Minibinder variants against the OTU domain of Otu2

The binder covers a mixed surface on the OTU domain of the Schizosaccharomyces pombe ubiquitin thioesterase otu2: a loop of hydrophobic and acidic residues, the neighbouring helices, and part of a sheet. Each effect is judged by comparing modelled interfaces, so structures and outcomes alike are computed, not measured.

Target sequence: LVAVDIPADGNCLFASISHQLNYHHNVKLNSQALRNKSADYVLKHCEQFEGFLLDEESGEVLPVSDYCNEIRNNSKWGSDIEIQALANSLEVPVHVYNTEGPVLKFNPSTVKFEKPLCIAYYQHLFGLGAHYNSLLYR

Starting binder, 88 residues: SKEIRETKKEIKKRLKELEPYIPKNIIDSMFEIAKYPKKFKSLKAVFGRFHYLAVNAKPSIKGDEKLYKEIKSLFRVVVKYVRLKAKQ

Backbone model:
């Protein structure tokens, strides 16, 4: 697997998923559409997410509606929360490759697209934020 | 502090009981991230990882209410630990 460079900013998770959707499934959804889709899913299934929704600026656990509003508004970083939400709402598996440890497999409850989206996760030490890249086979 | 040490000890005890269900390297990374509790983006990643475990740990969690409750309980203790470290 080879990483495709994605700009290291708050959109990197969504841009990585956007690239994968286009590459594997010819699905055209930009970062903002993916933010909205993940936020819509989290809000609709709020009981499954309540208590896990941390604000990256304040360090506070937010009510679901407040967290979702933050995700819809650019610059907020995505996390495993949004990955699970997108796997379910897009009905596609997402595989997250880490620098260390096992591949995390986020499986949707219903599969529309069987070929998984493959992204890399890079944890930036010292609080610089997490980074995601799109992964391709050679 | 005594409370921090006792909470960390409780986390380690519970992890040993849940080891077949929670990959050790995920837990090790959580402790590493907790060394920097005011790095809120890193802390957000820990919260996401516990959500992943609560939803995606072993296929039989749906039929194993006890395991699900144990994972949720561990999450609460980890959150307590991180917040205690943040006040340090």
């Amino acid at each position: 697997l080879v990483a495709v460079d994605i700009p290291a900013d708050g959109n990197c998770l969504f841009a990585s998923i956007s690239h994968q959707l286009n590459y594997h499934h010819n699905v055209k959804l930009n970062s903002q559409a993916l933010r909205n889709k993940s936020a819509d899913y989290v809000l609709k299934h709020c009981e499954q997410f309540e208590g896990f929704l941390l604000d990256e600026e304040s360090g506070e656990v937010l009510p679901v509606s407040d967290y979702c509003n933050e995700i819809r508004n650019n610059s907020k970083w995505g996390s495993d929360i949004e990955i699970q939400a997108l796997a379910n709402s897009l009905e596609v598996p997402v595989h997250v490759y880490n620098t260390e440890g096992p591949v995390l497999k986020f499986n949707p409850s219903t599969v529309k697209f069987e070929k998984p989206l493959c992204i890399a996760y890079y944890q930036h030490l010292f609080g610089l934020g997490a980074h995601y890249n799109s992964l391709l086979y050679r | 502090s005594k409370e921090i040490r006792e909470t960390k000890k409780e986390i380690k005890k519970r992890l040993k009981e849940l080891e077949p269900y929670i990959p050790k390297n995920i837990i090790d990374s959580m402790f590493e991230i907790a060394k920097y509790p005011k790095k809120f983006k890193s802390l957000k990643a820990v919260f996401g990882r516990f959500h992943y475990l609560a939803v995606n740990a072993k296929p039989s969690i749906k039929g194993d209410e006890k395991l699900y409750k144990e994972i949720k309980s561990l999450f609460r203790v980890v959150v307590k630990y991180v917040r205690l470290k943040a006040k340090q």

The binder meets this surface mainly through helix 3. Each trial alters the incumbent, the best design so far.

Trial 1. The K41G variant is predicted to be a far stronger binder than the starting design. The binder's loop residue Lys41 lies against target Glu56 and Trp77, whereas Gly41 only grazes Tyr121, Gln123 and His124. The binder shifts, and its Arg76 gains hydrogen bonds to the target backbone at Glu47 and Glu50. Glycine's small size and flexibility may permit this new seating. K41G is carried forward.

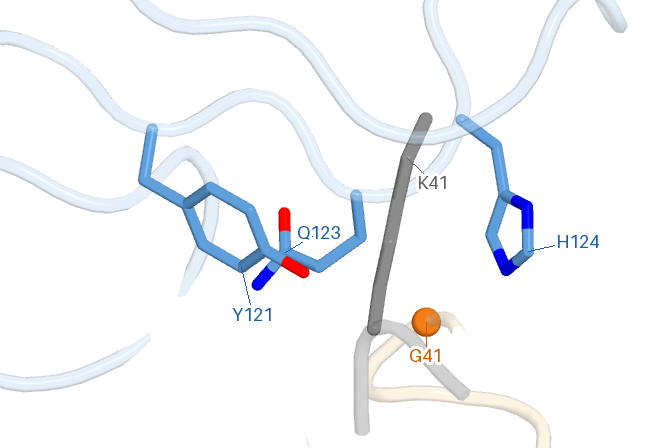
K41G near target Tyr121, Gln123 and His124 (blue), with the old binder laid onto the new pose, the old residue gray and the new orange. Each close-up shows one of several predicted models, with close polar atoms joined by dashes; the description keeps to bonds found in a majority of the models.

Trial 2. Logged L43I. Predicted affinity for the target: greatly worsened. Either side chain touches target Leu54 from helix 3, but binder Phe47 loses target Phe52 and Val61, and Arg76 loses its bond to target Glu47. Isoleucine branches close to the backbone and may disturb the helix's fit, despite new contacts elsewhere. Leu43 stays.

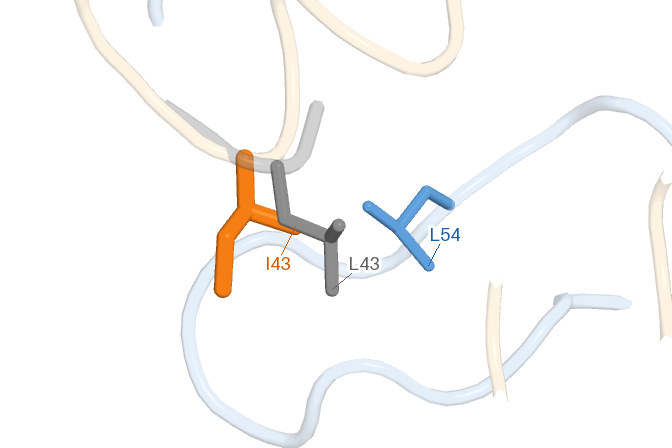
L43I beside target Leu54.

Trial 3. With the incumbent as the baseline, Y52I sharply lowers predicted affinity. Tyr52, in binder helix 3, rests on target Leu104 and Phe106 and hydrogen-bonds to the backbone of Lys105. The variant cannot be placed reliably, so its contacts are unknown. This strand probably needs the broad ring, the hydroxyl or both. Tyr52 stays.

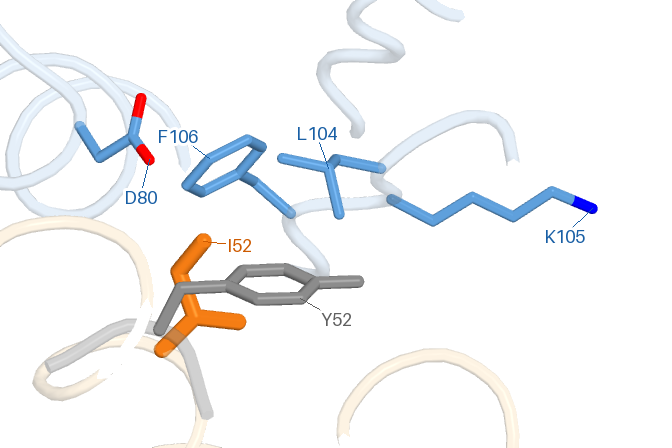
Y52I with target Asp80, Leu104, Lys105 and Phe106.

Trial 4. As a result of F47M, computed affinity decreases. In helix 3, methionine keeps the ring's contacts with target Phe52 and Leu54 but misses Val61, and binder Phe50 parts from target Phe52. A flexible chain may sit less well against this loop, although binder Arg83 now reaches target Leu54 and Val61. The change is dropped.

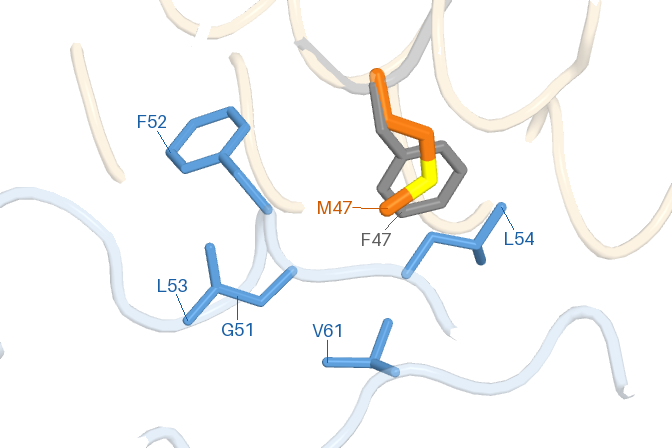
F47M with target Phe52, Leu54 and Val61.

Trial 5. F47A and K87R, when placed in the incumbent, leave modelled binding about where it was. Binder Ala47 keeps only target Leu54, and in helix 4 Arg87 gives up the lysine's contact with target Gly59. New polar contacts, including a salt bridge from binder Lys72 to target Glu50, may offset the losses. Neither change is kept.

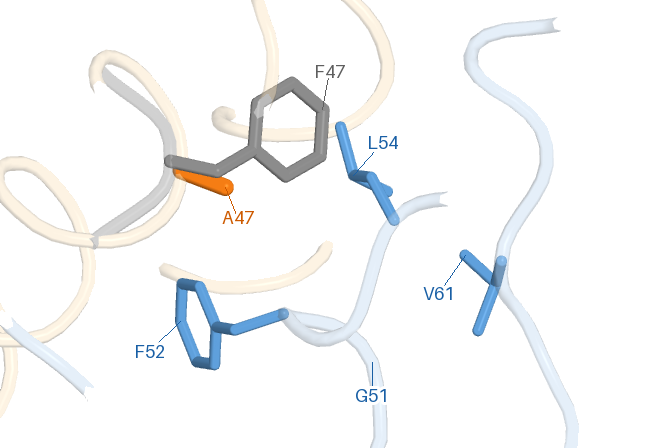
F47A with target Gly51, Phe52, Leu54 and Val61.

Trial 6. With Y68F and K87R, both in helix 4, predicted binding comes out weaker than for the incumbent. Phe68 meets target Gln48, where tyrosine has no stable partner, while Arg87 again lacks the contact with target Gly59. Binder Arg76 loses its bonds to the target backbone, a plausible cost that cannot be assigned to either change alone. Both are dropped.

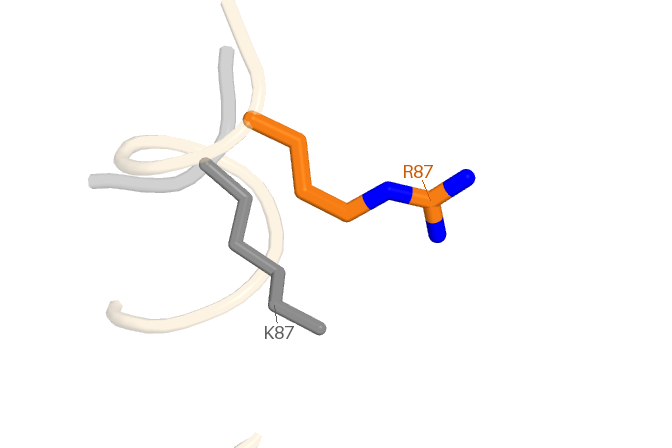
K87R, with the old binder laid onto the new pose and no target residue close enough to draw.

Trial 7. The variant with F50L and K72L is predicted to be a stronger binder than the incumbent. Leu50 in helix 3 only brushes target Phe52, which the larger Phe50 contacts fully. In helix 4, Leu72 settles against that same ring, which lysine scarcely reaches. Leucine plausibly suits an aromatic neighbour better than a charged residue does, but the gain belongs to the pair. Both are carried forward.

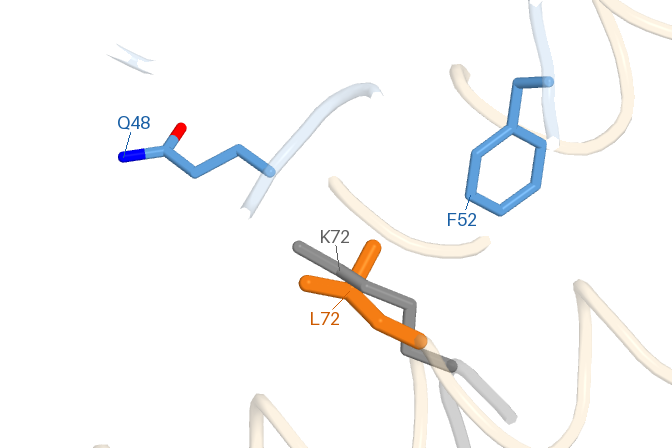
K72L beside target Gln48 and Phe52.

Trial 8. Logged K87R. Expected affinity for the target: maintained. In the new incumbent, Lys87 forms a salt bridge with target Glu60, and arginine does the same. Either positive charge seems to serve, and Lys87 stays.

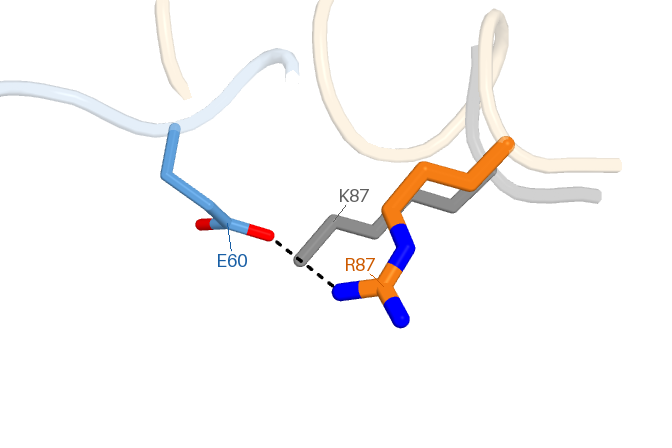
K87R beside target Glu60.

Trial 9. Relative to the incumbent, H51I slightly lowers computed affinity. His51, in helix 3, hydrogen-bonds to the backbone of target Gln48 and nestles among Phe49, Phe52 and Ile81. Isoleucine keeps the aromatic neighbours but loses the bond and Ile81. New contacts from binder helix 4 may soften the loss. His51 stays.

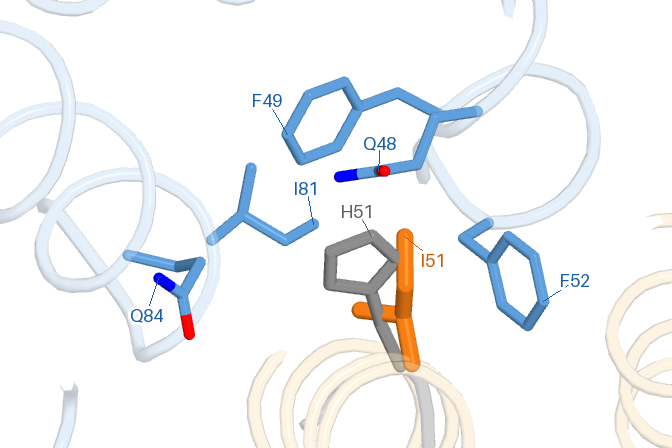
H51I among target Gln48, Phe49, Phe52, Ile81 and Gln84.

Trial 10. As a result of A45W, predicted affinity decreases. Ala45 in helix 3 hardly reaches target Tyr121, while tryptophan presses against it and adds a hydrogen bond. Binder Arg76 loses some contact with target Glu50, but the contacts do not clearly explain the decline. Ala45 stays.

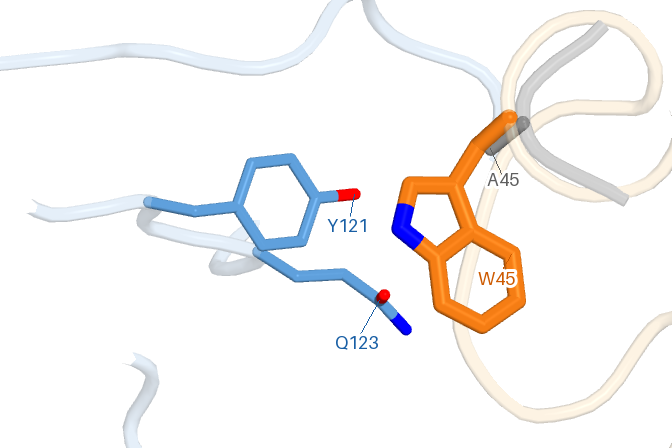
A45W near target Tyr121 and Gln123.

Trial 11. Placed in the incumbent, F47W and K87R leave modelled binding essentially unchanged. Binder Trp47 adds target Leu53 and Glu60 to the phenylalanine's contacts, and Arg87 keeps the bridge to Glu60. The wider coverage brings no evident gain, and neither change is kept.

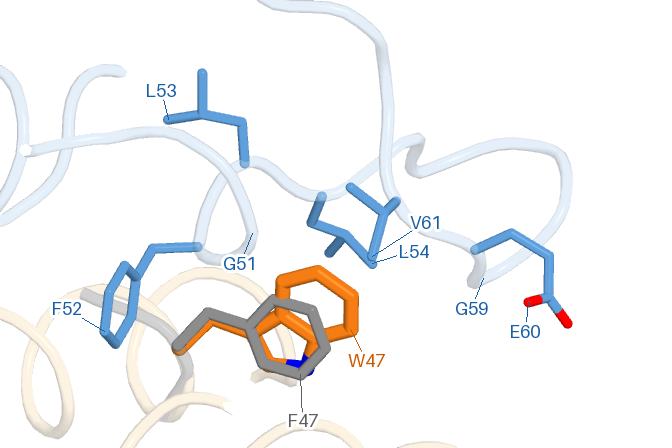
F47W against the target loop, including Phe52, Leu53, Leu54, Glu60 and Val61.

Trial 12. With H51Y, computed binding comes out about equal to the incumbent's. Tyrosine retains target Phe49, Phe52 and Ile81, hydrogen-bonds to Gln48 and adds Gln84. One polar ring appears able to replace another here. His51 stays.

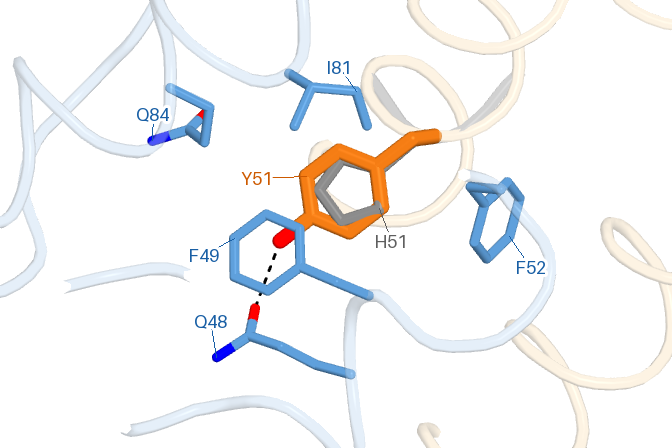
H51Y among target Gln48, Phe49, Phe52, Ile81 and Gln84.

Trial 13. The L43I variant of the present incumbent is predicted to be a slightly weaker binder. Both residues touch target Leu54, and the contacts offer no explanation. The penalty is much smaller than in trial 2, suggesting that it depends on the surrounding sequence. Leu43 stays.

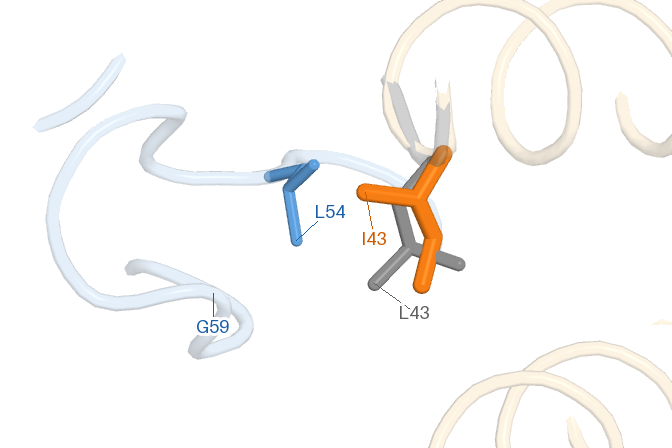
L43I with target Leu54 and Gly59.

Trial 14. Logged L43P and G48R. Predicted affinity for the target: far worse. In the incumbent, Leu43 meets target Leu54 and Gly48 lies just within reach of target Asp80 and Ile81. The variant yields no dependable pose. Proline could distort helix 3 and arginine could crowd the interface, but their effects cannot be separated. Both are dropped.

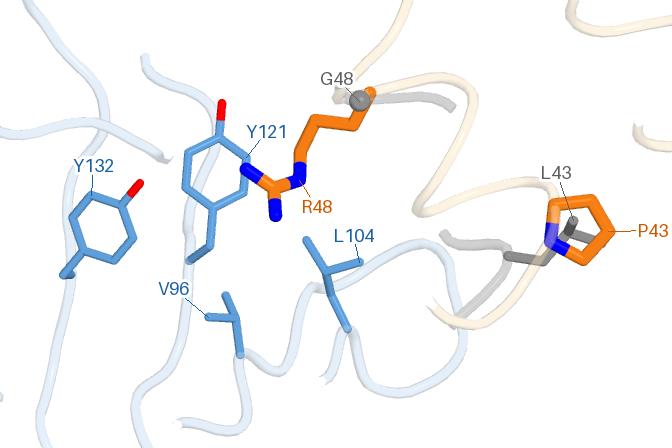
G48R and L43P, with the old binder laid onto the new pose, near target Val96, Leu104, Tyr121 and Tyr132.

Trial 15. Y36N keeps expected affinity at the incumbent's baseline. Neither residue makes lasting contact with the target from this binder loop, which probably explains the tolerance. Binder Arg49 slips off target Leu104 at no apparent cost. Tyr36 stays.

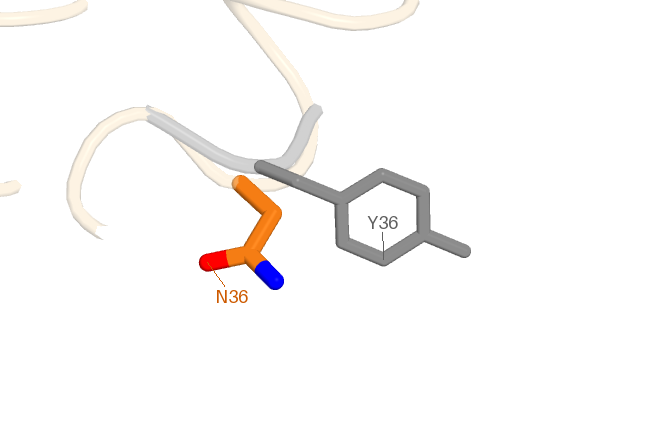
Y36N, with no target residue close enough to draw.

Trial 16. After R49Y, predicted affinity holds. In helix 3, tyrosine keeps arginine's contact with target Leu104 but loses the salt bridge to Asp80, while binder His51 gains target Gln84. The bridge seems dispensable or compensated. Arg49 stays.

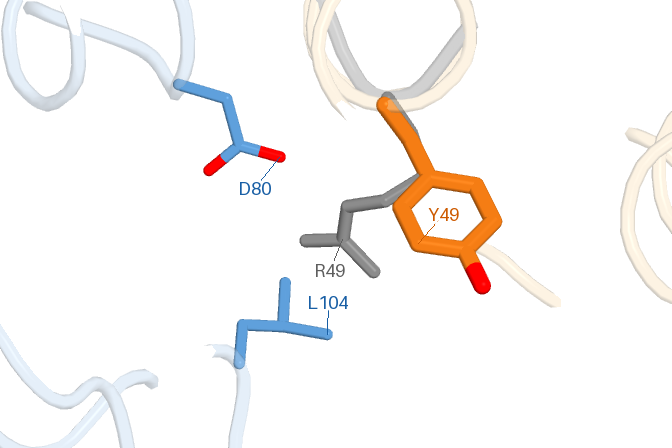
R49Y beside target Asp80 and Leu104.

Trial 17. F47A, when placed in the incumbent, favorably shifts predicted binding. Alanine loses target Val61 but still touches Phe52 and Leu54. Binder Leu43 now reaches target Gly59, and binder Arg83 lies against Leu54 and bonds to the Gly59 backbone. Removing the ring may let these neighbours close on the loop. The neutral result in trial 5 includes K87R and lacks Leu50 and Leu72, so context probably matters. F47A is carried forward.

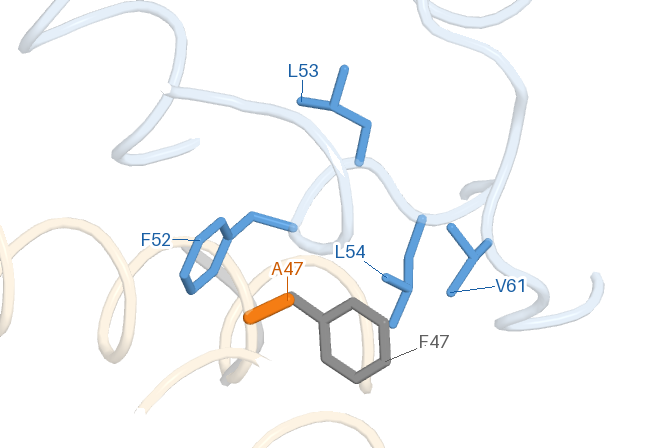
F47A with target Phe52, Leu53, Leu54 and Val61.

Trial 18. With K39N, modelled binding comes out level with the incumbent's. This binder loop residue bonds to target Gln123 through its backbone, which asparagine can do equally. Binder Lys44 loses its salt bridge to target Glu56 without evident penalty. Lys39 stays.

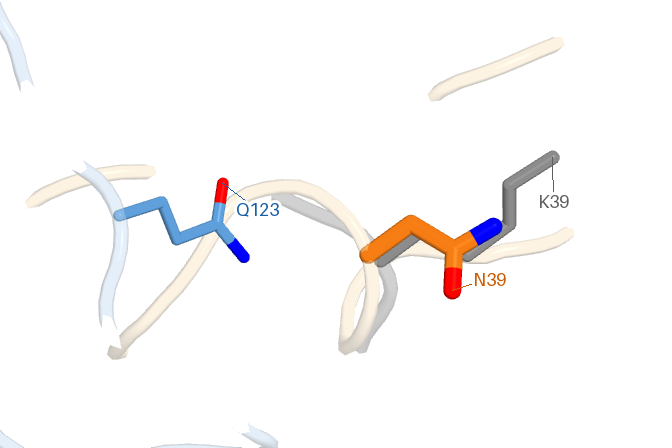
K39N beside target Gln123.

Trial 19. The variant with H51F and R76L is predicted to bind much as the incumbent does. Phe51 loses the hydrogen bond to target Gln48 but fills the same site and adds Gln84. Leu76 stays on target Gly51 and Phe52 without arginine's bonds to Glu47 and Glu50. New links from binder Tyr68 to target Gln48 and from binder Lys69 to target Glu47 may compensate. Neither change is kept.

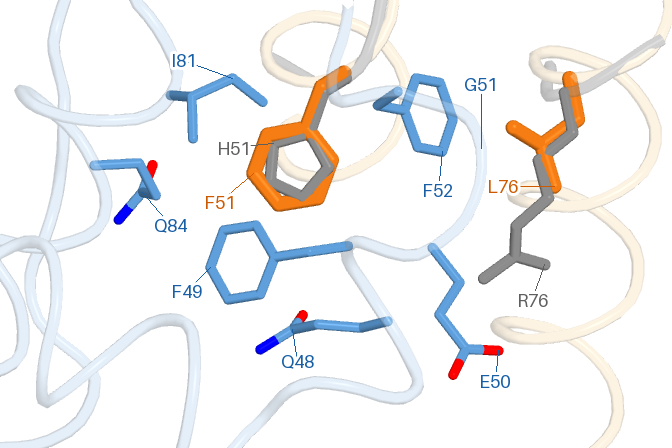
H51F and R76L with target Gln48 through Phe52, Ile81 and Gln84.

The best design is that of trial 17, carrying K41G, F47A, F50L and K72L. Its interface is modelled with confidence, and it is predicted to bind far more strongly than the start.

Final sequence: SKEIRETKKEIKKRLKELEPYIPKNIIDSMFEIAKYPKKFGSLKAVAGRLHYLAVNAKPSIKGDEKLYKEILSLFRVVVKYVRLKAKQ

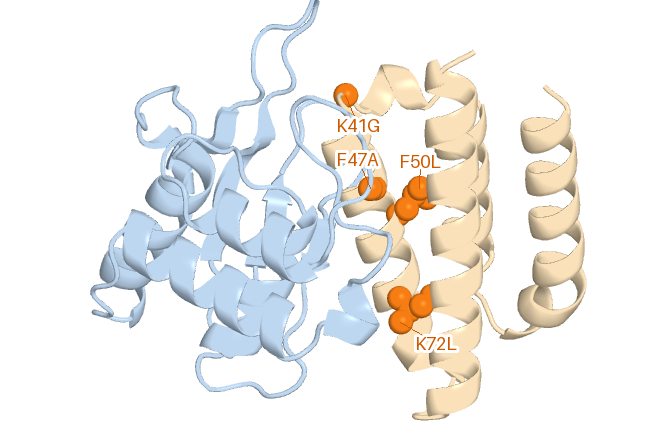
The final complex, with the target pale blue, the binder pale orange and side chains that differ from the start as orange spheres.

The predictions favor hydrophobic cover for target Phe52, supplied by binder Leu72, Phe75 and Val79, with Leu50 accompanying Leu72. They favor tyrosine at binder position 52, against the target strand from Leu104 to Phe106, and mildly prefer a ring at binder position 51, among target Phe49, Phe52 and Ile81. Small residues also help: glycine at binder position 41 and, in the final background, alanine at 47.

Around this core, binder Lys44, Arg83 and Lys87 face the target's acidic loop, and binder Arg76 bonds to the target backbone, although individual polar contacts appear replaceable. Binder positions 36, 39, 49 and 87 tolerate the single changes tried. The predictions argue against isoleucine at binder positions 43 and 52, methionine at 47, tryptophan at 45, and the pairs L43P with G48R and Y68F with K87R. Overall they favor a binder whose helices seat well on this surface over one that simply carries larger side chains.